# Fitting a minibinder to a TusA-related sulfurtransferase

The site on this TusA-related sulfurtransferase from Gammaproteobacteria poses a problem of mixed chemistry. A loop proline and a hydrophobic patch of helix lie among lysines, an arginine and an aspartate, so a binder must cover nonpolar surface while accommodating charges of both signs.

Target sequence: MQRVHKLRDIIRASIDQREAFQNNPVSDLNSPTANLEIDARGLACPMPLLKAKQGLSRLDAGQRLRLLATDPGSERDFKTFVKLSEHTLIAFNKQDDVFEYLLEKGEYTSQ

Starting binder, 65 residues: DRIYEIMEEFFKEFADYLDGNLDDRERDAFEDAYERFEDARGDDDASEDAWEELKRLVRKFLLRN

All structures and outcomes here are computed predictions of the interface, not measurements.

The binder starts with helices 1 and 3 facing the target. Helix 1 meets the target's Met47, Leu50 and Lys51, with Ile3 and Ile6 reaching a separate patch around target Ile11. Helix 3 runs from the target's Pro46 to its Phe81. Substitutions are always in the binder, and each step is compared with the running best.

## The two contact helices

The first step changes Arg2 to Gln and Phe14 to Tyr, and predicted affinity is lower. Arg2 only grazes the target's Ile15, whereas Phe14 rests against its Leu50. The variant has no reliable placement. A hydroxyl may be unwelcome beside that leucine, though the two substitutions cannot be separated.

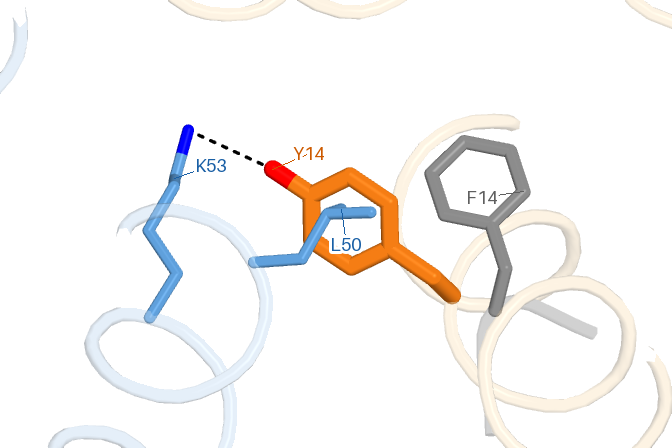
Phe14 to Tyr near target Leu50 and Lys53, with the old side chain gray, the new one orange and target residues blue. Each close-up shows one of several predicted models, with close polar atoms joined by dashes; some don't hold up in repeat predictions, and the text doesn't count them.

Next come Glu48 to Trp, Lys55 to Pro, Val58 to Glu and Leu63 to Met, which together are expected to hurt. Lys55 and Val58 cover the target's Pro46, and Leu63 touches its Leu49, Thr80 and Phe81. No dependable pose emerges, plausibly because proline disrupts helix 3 and glutamate puts charge against a nonpolar ring.

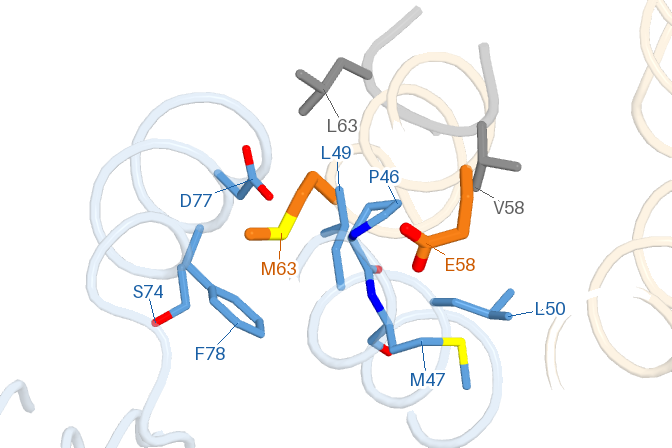
Leu63 to Met and Val58 to Glu, overlaid on the earlier pose near target Pro46 and Leu49.

With Phe10 to Glu and Lys55 to Arg, computed binding goes up, giving a new running best. Glu10 keeps the contact with target Met47. Arg55 still covers the target's Pro46 and adds a hydrogen bond to its Cys45 backbone, while a shift in pose brings binder Tyr17 against target Gln54. Arginine's longer reach may contribute, but neither substitution is tested alone.

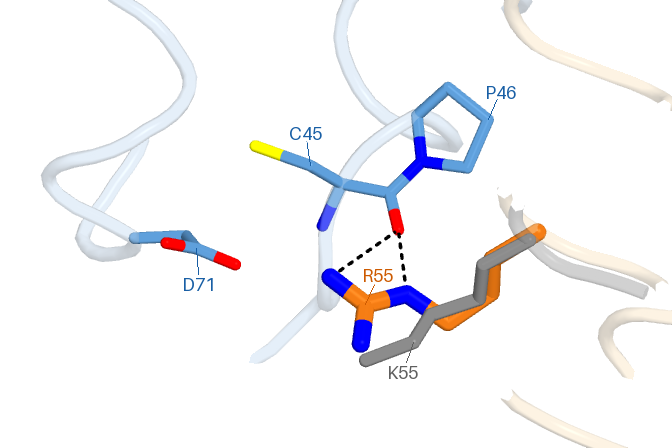
Lys55 to Arg beside target Cys45, Pro46 and Asp71.

## The contact face and its surroundings

Leu18 to Val, Ala50 to Arg, Glu53 to Asp and Lys60 to Met yield what is expected to be a much stronger binder, and all four carry forward. None of these positions touches the target consistently, before or after. The pose moves and Tyr17 leaves target Gln54, but the contacts do not explain the gain.

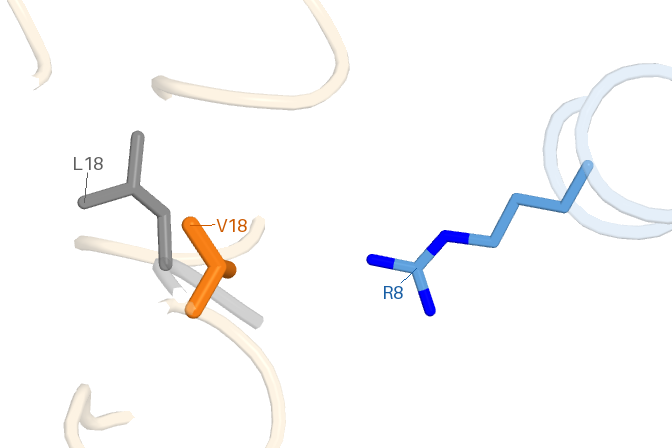
Leu18 to Val, with target Arg8.

Combining Glu8 to Trp, Glu13 to Val, Arg59 to Gly and Leu62 to Asn sends computed binding sharply down. In the running best, Glu13 and Arg59 form salt bridges with the target's Lys51 and Asp77, respectively. Leu62 nestles among the target's Pro46, Leu49, Leu50 and Lys53. Removing both charges and that leucine could well explain why the model cannot settle on a pose.

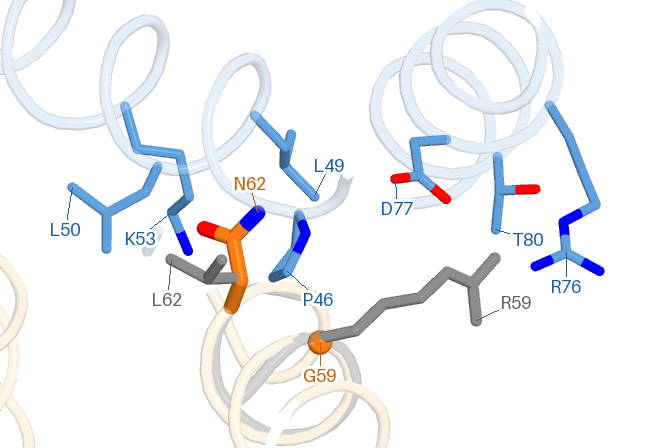
Leu62 to Asn and Arg59 to Gly, overlaid on the earlier pose near target Leu49, Leu50 and Asp77.

For Glu13 to Trp, Ala15 to Thr, Asp19 to Glu and Phe61 to Tyr, predicted affinity is far lower. Trp13 lies against the target's Leu43 and Lys51 but cannot form the salt bridge, and the other three have no persistent contact. The binder shifts, pulling Phe14 off target Pro46 and Met47. Contacts gained by Tyr17 and Arg55 apparently do not compensate.

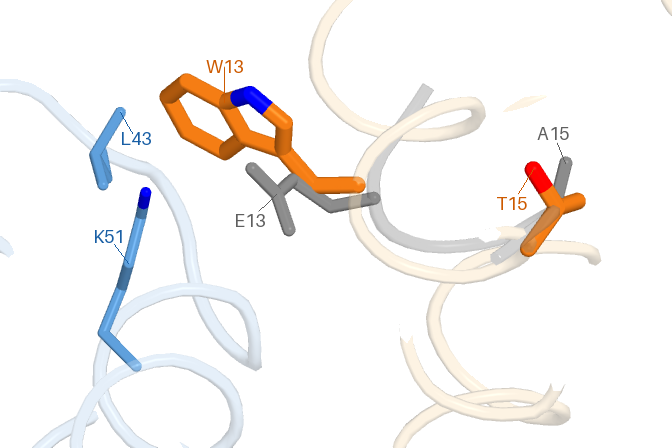
Glu13 to Trp and Ala15 to Thr, with target Leu43 and Lys51.

Ala15 to Phe, joined by Glu31 to Lys, Glu35 to Asp and Arg41 to Asn in helix 2, is expected to hurt badly. All four lie outside the interface, yet the pose changes and Phe14 loses target Pro46, suggesting an indirect effect. Arg55 regains its hydrogen bond to target Cys45, which the running best lacks, so that bond alone is no sign of a better design.

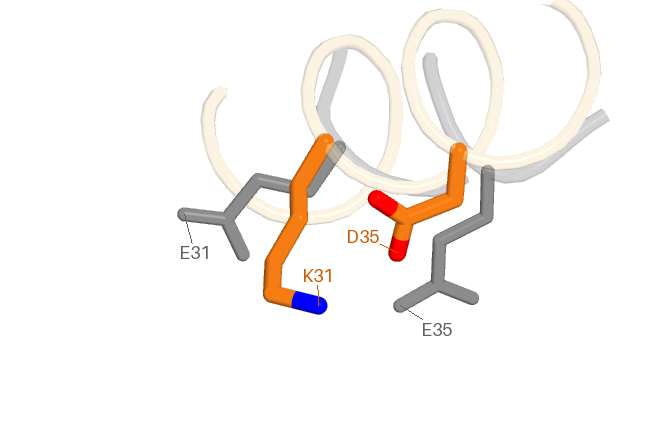
Glu31 to Lys and Glu35 to Asp, with no target residue close enough to show.

## Around the target's Pro46 and Leu50

Tyr17 to Trp with Asp44 to Arg is expected to help, and this becomes the running best. Trp17 leans on the target's Leu50 as the tyrosine does, in a shifted pose, while position 44 stays clear of the target. The broader indole may cover the leucine better, although the charge reversal could also matter.

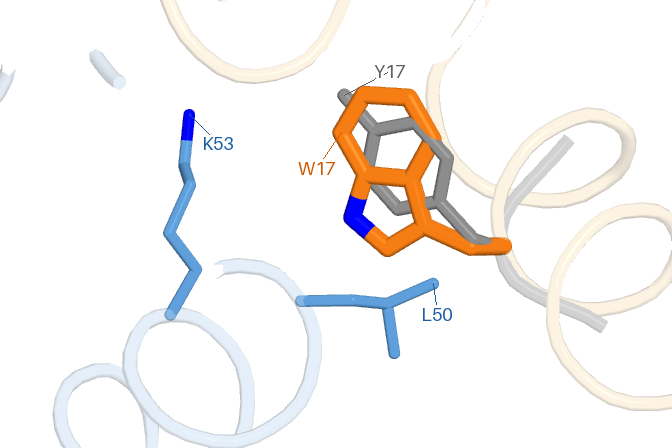
Tyr17 to Trp beside target Leu50 and Lys53.

After Phe14 to Met and Leu54 to Val, computed binding goes down. Phe14 spans the target's Pro46, Met47 and Leu50, whereas methionine, in an altered pose, misses the leucine. Position 54 has no regular contact either way. A flexible chain probably fills this space less well than a flat ring.

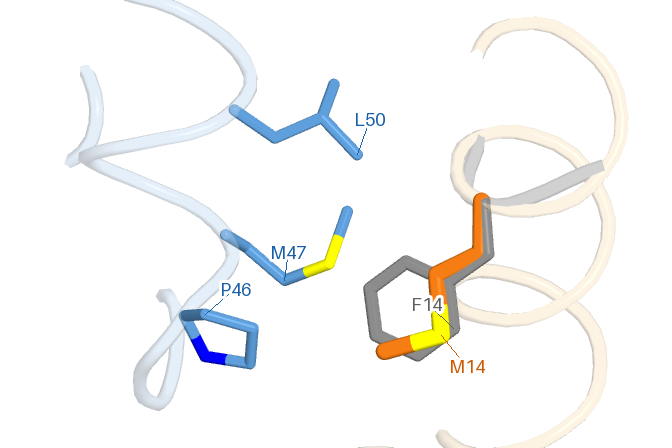
Phe14 to Met among target Pro46, Met47 and Leu50.

Glu13 to Asp, Phe14 to His, Val58 to Ala and Leu63 to Phe are expected to make a far weaker binder. No trustworthy pose remains to inspect. Aspartate may fall short of the target's Lys51, histidine is more polar, alanine offers its Pro46 less surface, and phenylalanine may crowd the space by its Phe81.

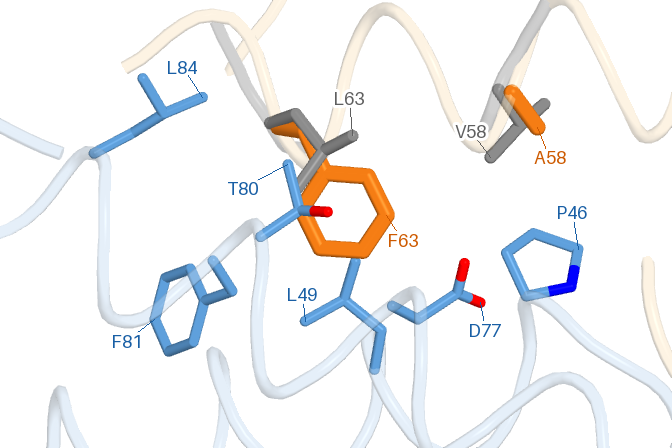
Leu63 to Phe and Val58 to Ala, overlaid on the earlier pose near target Pro46, Leu49 and Phe81.

Arg41 to Glu with Glu48 to Ala leaves predicted affinity essentially unchanged, and the running best stays. Neither position engages the target before or after, consistent with tolerant surface sites.

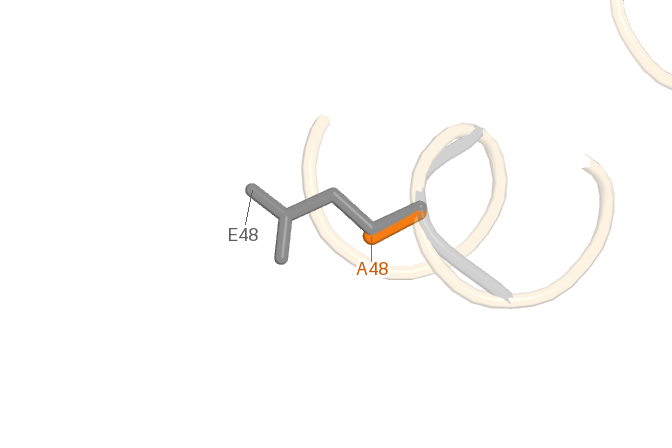
Glu48 to Ala, with no target residue in range.

## Helix 3 and the target's Asp77

The next step takes Glu10 to Met, Trp17 to Thr, Arg59 to Trp and Leu62 to Ala. Predicted affinity is much lower, and the placement is uncertain. Threonine and alanine shrink two side chains that cover the target's Leu50, and tryptophan cannot pair with its Asp77. Either loss could matter.

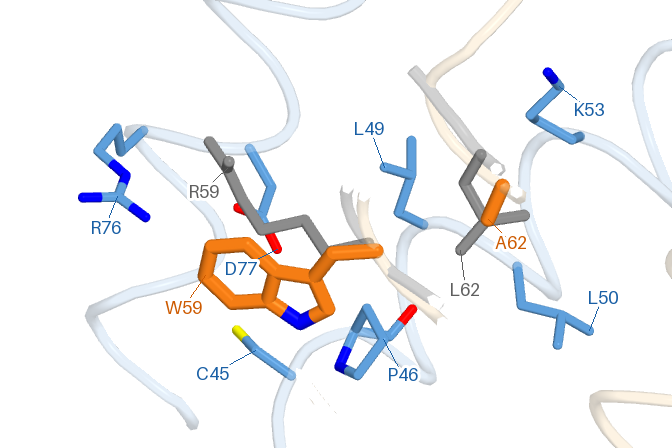
Arg59 to Trp and Leu62 to Ala, overlaid on the earlier pose near target Pro46, Leu50 and Asp77.

Glu13 to Asp, with Phe14, Arg55 and Arg59 each changed to Tyr, is expected to hurt severely. All three tyrosines replace neighbors of the target's Pro46, and no convincing complex forms. The rings may crowd that loop, and the charge partner for target Asp77 is gone.

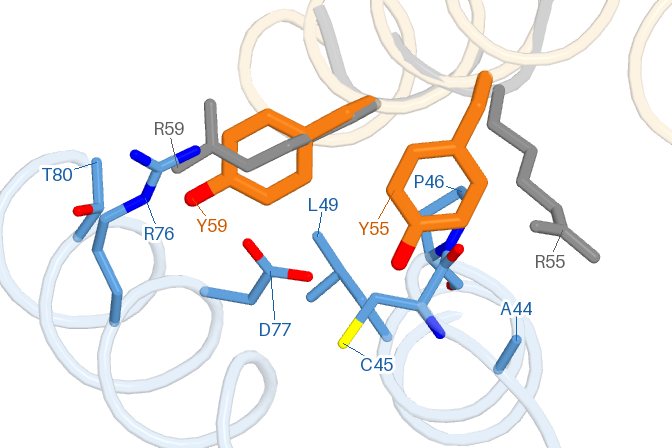
Arg59 to Tyr and Arg55 to Tyr, overlaid on the earlier pose near target Pro46, Arg76 and Asp77.

Computed binding falls steeply with Glu13 to Leu, Arg55 to Val, Leu63 to Val and Asn65 to Arg. The pose is unresolved. Leucine forfeits the salt bridge to target Lys51, and the short valines may not reach target Pro46 and Phe81. Asn65 hydrogen-bonds through backbone to target Lys53, where arginine would bring like charges close.

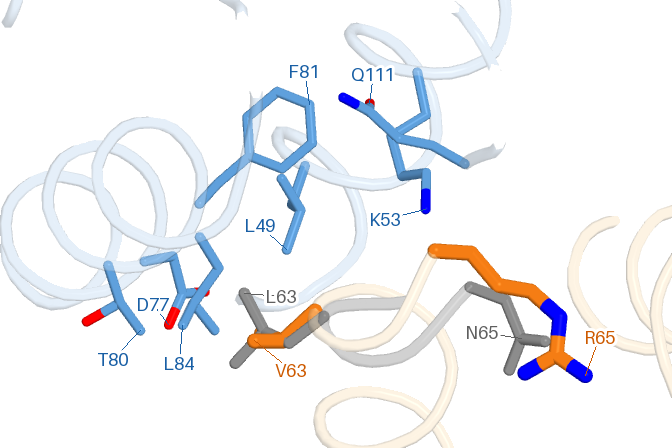
Leu63 to Val and Asn65 to Arg, overlaid on the earlier pose near target Leu49, Lys53 and Phe81.

Arg59 to Ala with Leu62 to Gln gives what is expected to be a much weaker binder, with no credible pose. Alanine relieves a like-charge encounter with the target's Arg76 but surrenders the bridge to its Asp77, and glutamine brings an amide into a nonpolar niche. These two positions only ever change together, so their separate contributions are unknown.

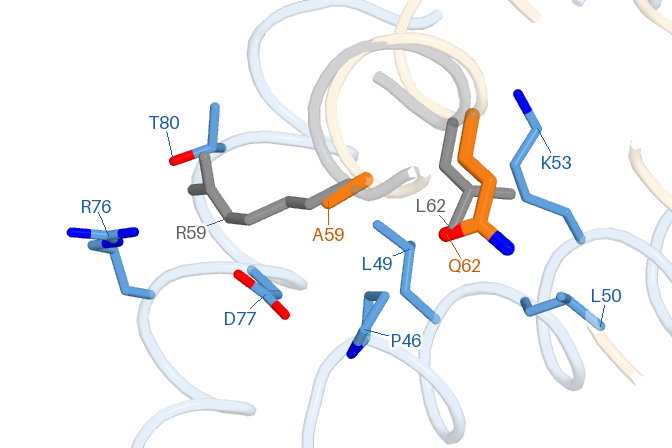
Leu62 to Gln and Arg59 to Ala, overlaid on the earlier pose near target Leu49, Arg76 and Asp77.

## The near end of helix 3

With Glu48 to Ala and Trp51 to Leu, predicted affinity is far lower. Neither position holds a target contact, but the pose shifts: Glu13 loses target Met47, and Phe14 loses target Pro46 and Met47. Since Ala48 is tolerated alongside Glu41, suspicion falls on the loss of tryptophan.

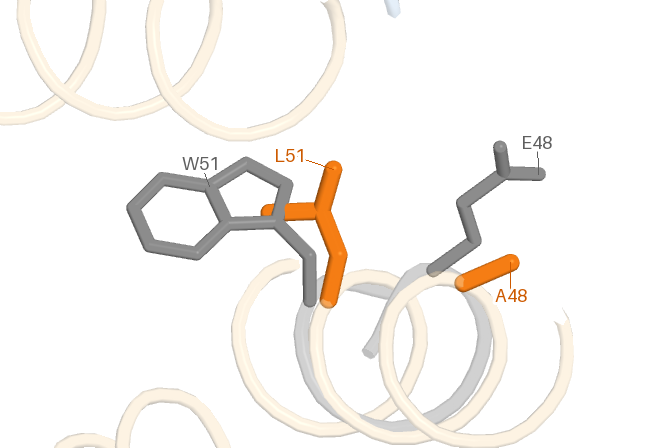
Glu48 to Ala and Trp51 to Leu, with no target residue nearby.

Pairing Trp51 to Leu with Leu57 to Phe also drives computed binding far down. Again neither position engages the target, and the same Glu13 and Phe14 contacts disappear, though binder Lys12 now touches target Ser14. The repeated pattern suggests that Trp51 supports the arrangement of the binder's helices.

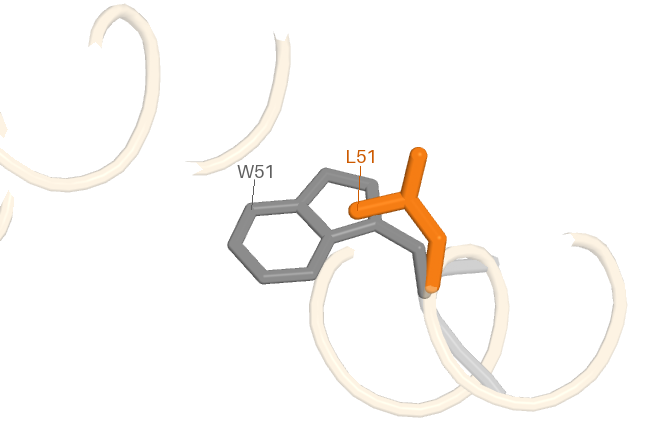
Trp51 to Leu, with no target residue close enough to draw.

## What the target wants

The best design overall carries Phe10 to Glu, Tyr17 to Trp, Leu18 to Val, Asp44 to Arg, Ala50 to Arg, Glu53 to Asp, Lys55 to Arg and Lys60 to Met. Its interface is confidently modelled, and its predicted affinity is far higher than the start's.

Final binder: DRIYEIMEEEFKEFADWVDGNLDDRERDAFEDAYERFEDARGDRDASEDRWEDLRRLVRMFLLRN

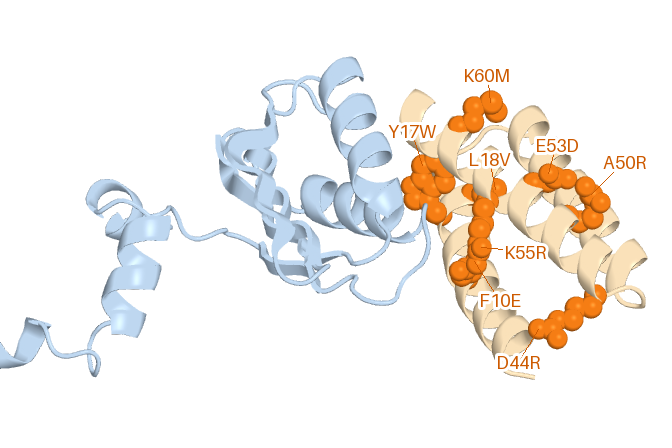
The final complex, with the target pale blue, the binder pale orange and substituted side chains as orange spheres.

The predictions favor a hydrophobic center. Binder Phe14 spans the target's Pro46, Met47 and Leu50, with Trp17 adding aromatic cover over the leucine. Binder Val58 and the long Arg55 flank the proline, while Leu62 and Leu63 cover the surface from target Leu50 to Phe81. At the rim, the predictions favor complementary charges with enough reach: binder Glu13 for target Lys51, and binder Arg59 for target Asp77. Binder Glu10 lies against target Met47, and Asn65 makes a backbone hydrogen bond with target Lys53.

Because substitutions come in groups, the cautions are inferences. The predictions disfavor polar or smaller side chains in the center, removal of either salt bridge, and proline within helix 3. They also favor keeping the binder's bulky Trp51, which appears to support the interface without touching the target.